Side-chain swaps in a minibinder against a plasmid stabilization system protein

The target is a plasmid stabilization system protein from Flavobacteriales.

Target sequence: MALKIVWTPQAENGLDKVLDYLEKEWTIMEILNLEQNINDLLTRISKYPKICPQTGKYNNVHKGLVDKNNYIIYRIQPKKELIEIINFRGTKQKPIK

Starting binder sequence: DESEEDFEILREYLIQARKLLKAKNFDELSKILKKAARIILKMRVIKKNNSEELKKLEAQLGNVFIQMIIQFEEDEDEDDDDRRRR

Computed backbone of the complex, before any changes:
Amino acid sequence: MALKIVWTPQAENGLDKVLDYLEKEWTIMEILNLEQNINDLLTRISKYPKICPQTGKYNNVHKGLVDKNNYIIYRIQPKKELIEIINFRGTKQKPIK
Amino acid sequence: DESEEDFEILREYLIQARKLLKAKNFDELSKILKKAARIILKMRVIKKNNSEELKKLEAQLGNVFIQMIIQFEEDEDEDDDDRRRR
């Protein structure tokens, strides 16, 4: 049973900062690749919420790698049947073509 | 109704993209296509939009992108210059 994915404003802002960087410095292909990688990760964690390692001291908070340059921090809320994306973070360096 | 606003922006970008392709203004075309890809990404990833209208717009913008690549390669074959993207 797949859990619903919801995004916090903080996570949306993080994604926007990565997209700002990609739009300024890189090609459309990098944006399309990011989209695919995010969708792939979100599909996996919606089905297997604990597949990514825990991070920090909270036992329901996990770190999921989107690709070599980007990751999310998410919280599993089983009673609400959802996963909350609480951060989207990336490096500030250019992807290698 | 924010969804409808996003669709209106994408439709405008498609019109602009087609004009820029016809004019062979590949620098500005690339900028428009990146803006469209960004909106589509957020619509699909955050808003979970799986509508047929979004799929249609994606395909139309994708076709413009493919045509840009084809025309750019034709220009490179005719003229071996240093116009390379980074």

All structures and binding outcomes here are computed predictions, and none has been tested by experiment.

The first mutant is p.Arg38Lys + p.Val45Ala + p.Ile46Val, all on the binder's second helix. In the starting design, our initial reference, Arg38 forms salt bridges with target Asp16, Asp20 and Glu23, Val45 rests on target Trp7 and Ile38, and Ile46 meets target Trp7, Glu12 and Leu15. In predicted binding, the reference has a large advantage. The mutant cannot be placed reliably on the target. Trimming two hydrophobic side chains while losing arginine's hydrogen bonds may explain this, but no single swap can be blamed.

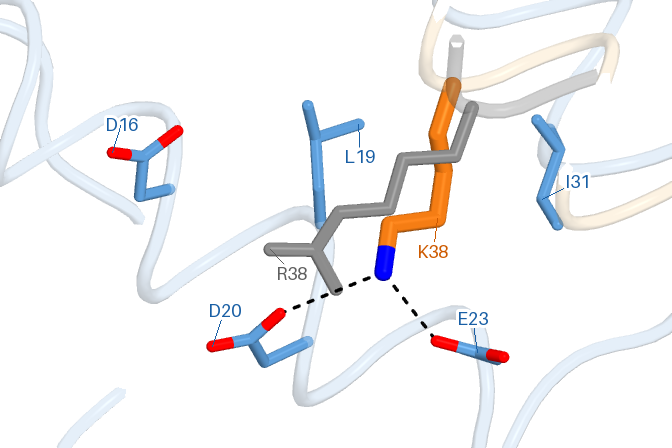
Binder p.Arg38Lys is shown with the old side chain gray, the new one orange, and target Asp16, Leu19, Asp20, Glu23 and Ile31 blue. The close-ups each come from a single predicted structure, whose polar contacts are dashed; the text goes by what most predictions agree on, which may be fewer bonds.

The swap p.Lys35Gln, on the same helix, replaces a lysine that only grazes target Glu23. Its predicted effect on binding is detrimental, and no dependable complex emerges. So faint a contact hardly explains this, though losing a positive charge near acidic target residues may matter.

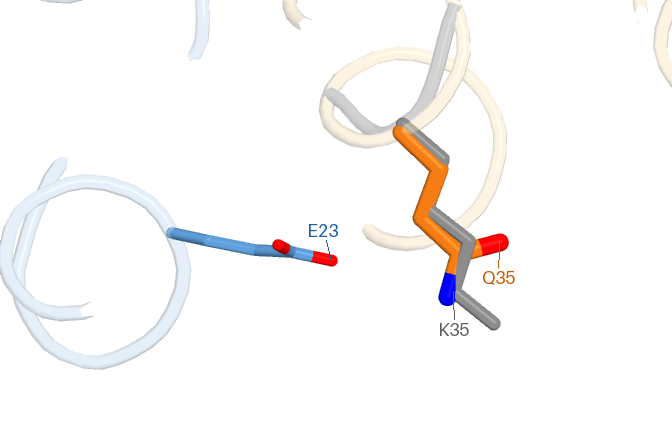
Binder p.Lys35Gln appears beside target Glu23.

Earlier in that helix, p.Ser30Asp changes a serine with no consistent target contact. This mutant is predicted to outperform the reference and takes its place. The aspartate just brushes target Ile28, so the contacts leave the gain unexplained.

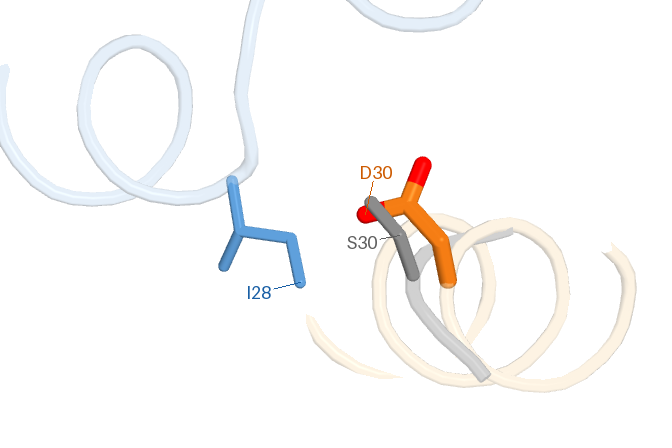
Binder p.Ser30Asp appears with target Ile28.

The swap p.Leu41Ile alters a second-helix leucine nestled against target Leu15, Leu19, Leu34 and Glu35. According to the model, it likely diminishes binding greatly. Isoleucine touches target Ile31 and Glu35 but misses the leucines, and binder Arg38 loses its salt bridge to target Asp16. Isoleucine branches closer to the backbone, which probably limits its reach into this hydrophobic patch.

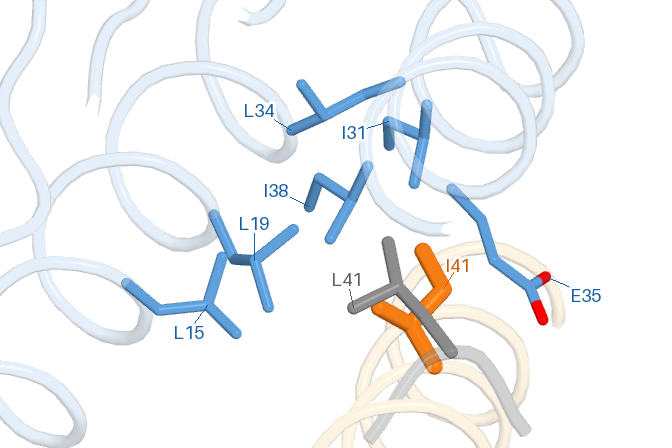
Binder p.Leu41Ile is drawn among target Leu15, Leu19, Ile31, Leu34, Glu35 and Ile38.

Next comes p.Arg38His + p.Arg44Lys + p.Asn49Val. Binder Arg38 pairs with target Asp16, Asp20 and Glu23, binder Arg44 pairs with target Glu35, and binder Asn49 sits in a loop without a regular partner. With these swaps, predicted affinity climbs, and all three enter the reference. Histidine hydrogen-bonds to target Asp16 and Glu23 and lies against Leu19, lysine keeps the bridge to target Glu35 while also pressing against it, and valine finds no lasting contact. The acidic patch seems to accept hydrogen bonds in place of salt bridges, but the credit cannot be divided among the swaps.

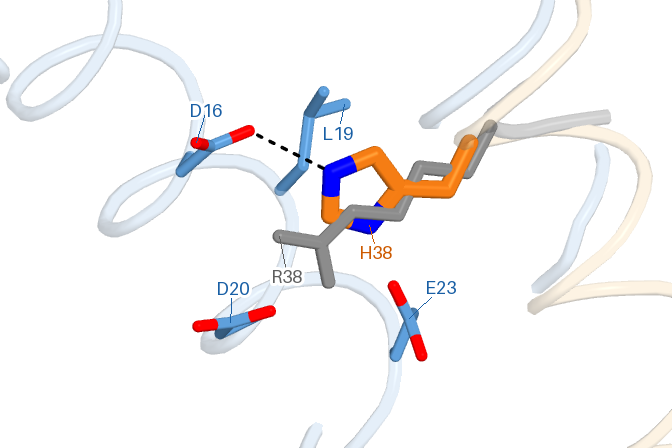
Binder p.Arg38His is shown with target Asp16, Leu19, Asp20 and Glu23.

On its own, p.Ile46Val shortens the side chain touching target Trp7, Glu12 and Leu15. Against the reference, predicted binding is about a tie, and isoleucine stays. Valine loses target Leu15, while binder Lys42 gains a salt bridge to target Glu12, perhaps offsetting the loss.

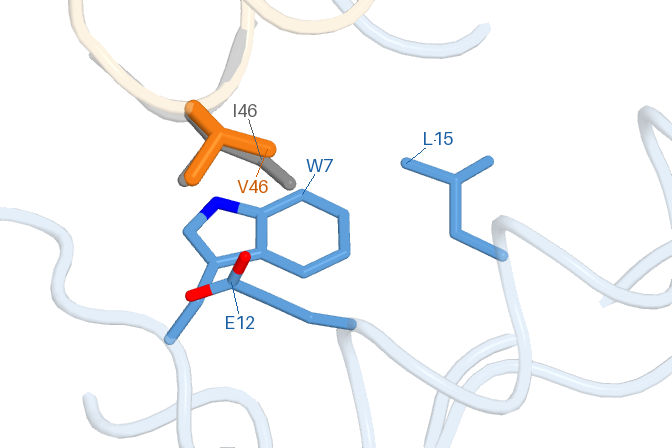
Binder p.Ile46Val appears with target Trp7, Glu12 and Leu15.

The swap p.Val45Phe puts an aromatic ring where valine meets target Trp7 and Ile38. The computed effect on binding is unfavorable. Phenylalanine reaches target Glu35, Ile38, Asn39 and Leu42, with a backbone hydrogen bond replacing the packing against Trp7. Binder Leu41 trades target Leu34 for Ile38, suggesting that the ring disturbs its neighbor's fit despite making more contacts itself.

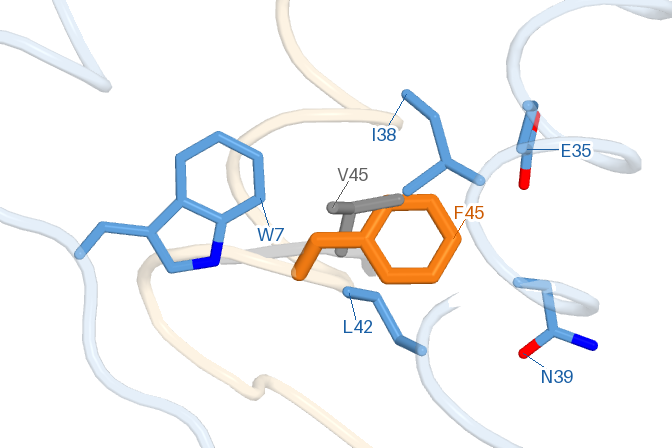
Binder p.Val45Phe is drawn with target Trp7, Glu35, Ile38, Asn39 and Leu42.

With p.Leu41Asn, a polar amide replaces the side chain lying against target Leu15, Leu19, Leu34 and Glu35. The mutant is predicted to fall far short of the reference. It has no trustworthy bound position, plausibly because an amide gives up water and finds few hydrogen-bond partners among leucines.

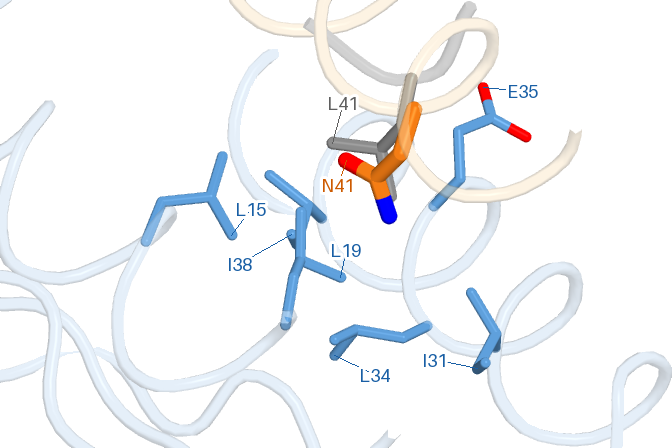
Binder p.Leu41Asn appears among target Leu15, Leu19, Ile31, Leu34, Glu35 and Ile38.

The swap p.Ile46Met offers a longer, unbranched chain where isoleucine touches target Trp7, Glu12 and Leu15. The model suggests that it weakens binding. Methionine keeps the same partners, so the contacts give no reason, though holding a flexible chain still may carry a cost.

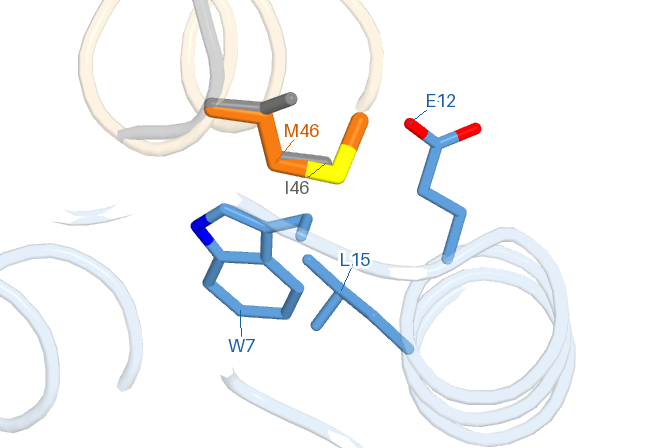
Binder p.Ile46Met is shown with target Trp7, Glu12 and Leu15.

In p.Leu33Gln, the second-helix leucine being replaced makes only glancing contact with target Ile28 in the current reference. With this swap, modelled affinity rises, and the mutant becomes the reference. Glutamine touches that residue just as lightly, and binder Phe65 loses contact with target Met29. Neither explains the gain, although a polar side chain may suit the rim of the interface.

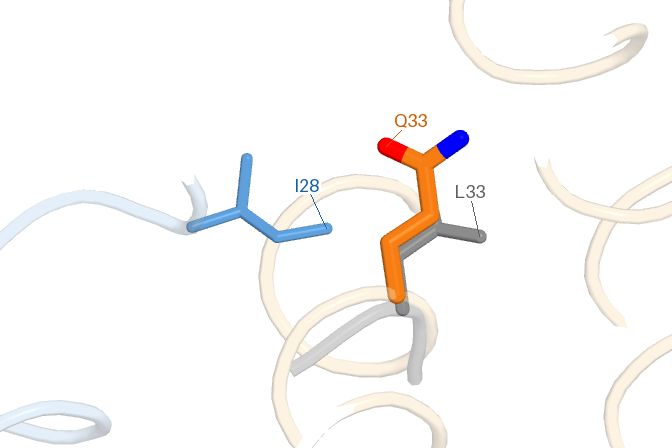
Binder p.Leu33Gln appears beside target Ile28.

The mutant p.Val45Phe + p.Ile46Val + p.Ile69Met changes both binder residues resting on target Trp7, plus a third-helix isoleucine with no regular target partner. The predicted advantage goes to the reference by a wide margin. The ring again reaches target Asn39 and Leu42, valine misses target Leu15, and methionine makes no lasting contact. Binder Leu41 again loses target Leu34, which makes the ring a suspect without isolating it.

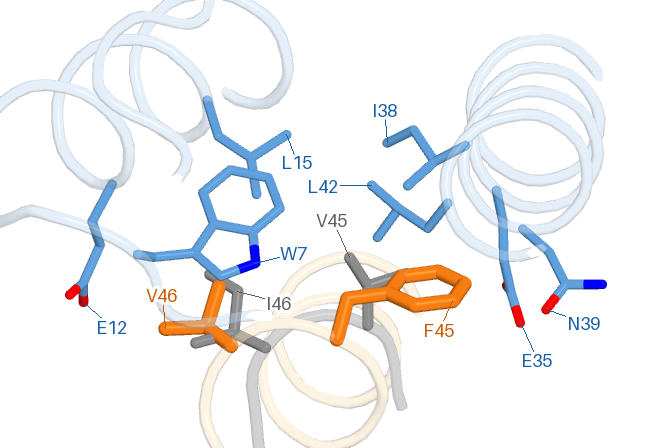
Binder p.Val45Phe + p.Ile46Val is drawn with target Trp7, Glu12, Leu15, Glu35, Ile38, Asn39 and Leu42.

The combination p.Leu41Ile + p.Val45Phe + p.Ile46Val reshapes the binder residues covering target Trp7, Leu15, Leu19, Leu34 and Ile38. Its predicted effect on binding is roughly neutral, so the reference stays. Binder Ile41 touches target Leu19 and Glu35, the phenylalanine and valine meet the same partners as in the previous mutant, and binder Asp30 gains a hydrogen bond to the backbone of target Ile28. The first two swaps each hurt earlier references, so the effects evidently do not simply add. Perhaps isoleucine leaves room for the ring.

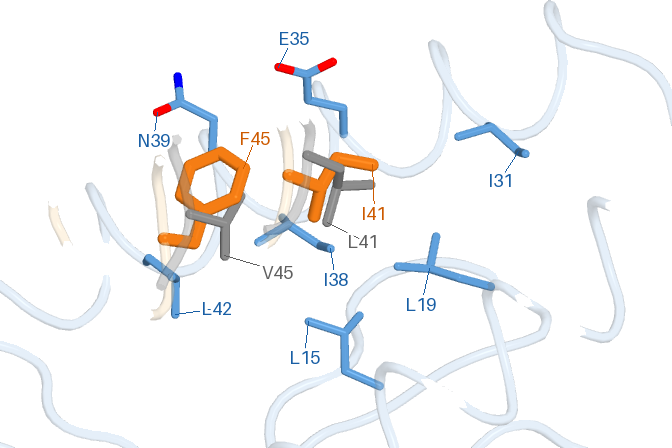
Binder p.Leu41Ile + p.Val45Phe appears with target Leu15, Leu19, Ile31, Glu35, Ile38, Asn39 and Leu42.

Now p.Ile46Val is made alone in the reference carrying Gln33, where isoleucine still meets target Trp7, Glu12 and Leu15. It roughly matches the reference in predicted binding and is not kept. As before, the lost contact with target Leu15 may be balanced by a bridge from binder Lys42 to target Glu12.

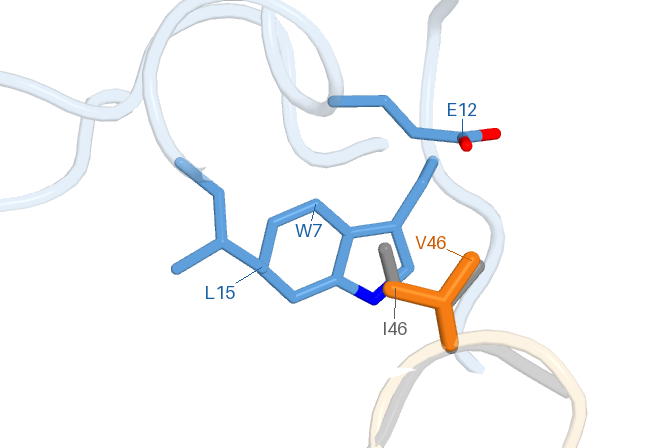
Binder p.Ile46Val is drawn beside target Trp7, Glu12 and Leu15.

Taken singly, p.Ile69Met changes the third-helix residue that lacks a consistent target contact. By the model's account, it likely has little effect on binding, and the reference stands. Methionine is equally unengaged, which probably explains the result.

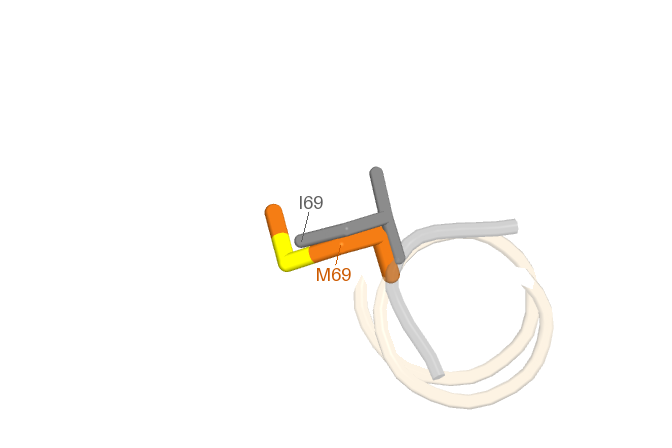
Binder p.Ile69Met is shown with no target residue near enough to draw.

The swap p.Val45Phe is also made alone in this reference, replacing the valine against target Trp7 and Ile38. Here, expected affinity drops steeply. The ring makes its familiar contacts, while binder Leu41 loses target Leu34 and binder Ala37 loses target Ile31. Bulk at this position appears to fit poorly while binder position 41 remains leucine.

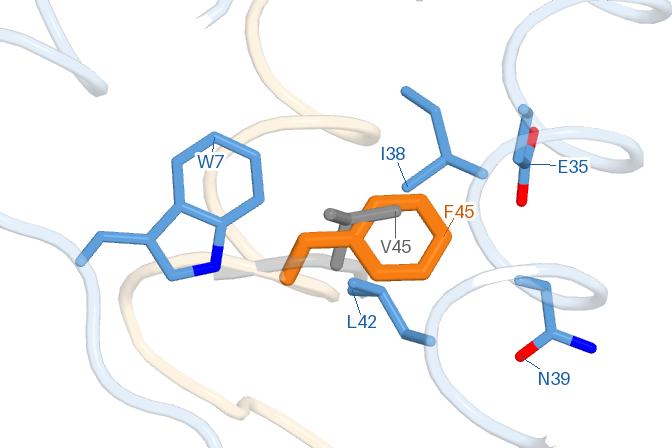
Binder p.Val45Phe appears among target Trp7, Glu35, Ile38, Asn39 and Leu42.

The mutant p.Lys34Arg + p.Lys42Glu + p.Val45His alters the second helix in three places. Binder Lys34 hydrogen-bonds to the backbone of target Glu23 and Trp26, binder Lys42 bridges to target Asp16, and binder Val45 sits against target Trp7 and Ile38. Predicted binding favors the reference by far. No reliable complex is obtained. Glutamate may repel target Asp16, and histidine may be too large and polar for the valine's site, but the three effects cannot be separated.

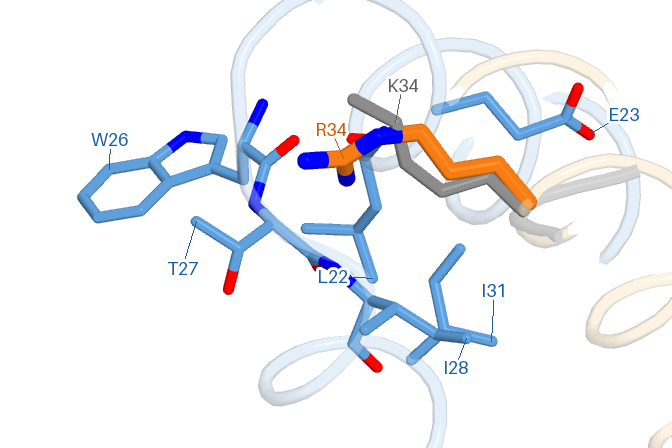
Binder p.Lys34Arg is laid onto the reference's pose, with target Leu22, Glu23, Trp26, Thr27, Ile28 and Ile31.

The best design overall carries p.Ser30Asp + p.Leu33Gln + p.Arg38His + p.Arg44Lys + p.Asn49Val. Its interface is modelled with confidence, and its predicted binding is far better than that of the start.

Final binder sequence: DESEEDFEILREYLIQARKLLKAKNFDELDKIQKKAAHIILKMKVIKKVNSEELKKLEAQLGNVFIQMIIQFEEDEDEDDDDRRRR

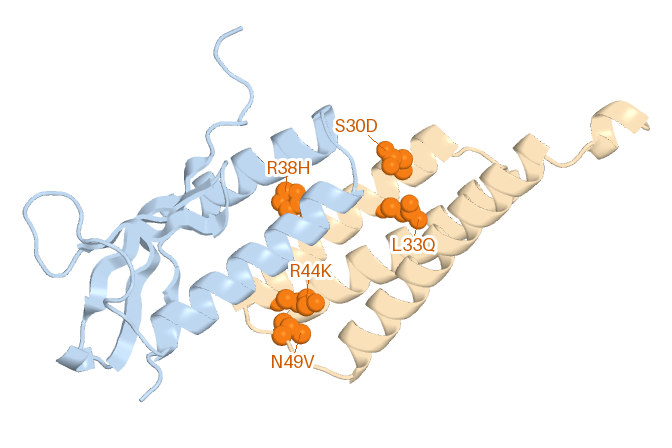
The whole final complex shows the target in pale blue and the binder in pale orange, with side chains that differ from the start as orange spheres.

The predictions favor a helix that lays closely fitted aliphatic side chains on the target's hydrophobic face. Binder Leu41 covers target Leu15, Leu19 and Leu34, while binder Val45 and Ile46 cover target Trp7, and valine is tolerated at binder position 46. They disfavor isoleucine or asparagine at binder position 41, phenylalanine at 45 and methionine at 46 as single swaps, although changing neighbors together can break even.

Around that core, the predictions favor hydrogen-bond donors and positive charges: binder Lys34 at the backbone of target Glu23 and Trp26, His38 at target Asp16 and Glu23, Lys42 at target Asp16, and Lys44 at target Glu35. These positions change only in groups, so their individual needs are less certain. At the binder's rim, the predictions favor keeping Lys35 and adopting polar Asp30 and Gln33, even though these residues scarcely touch the target.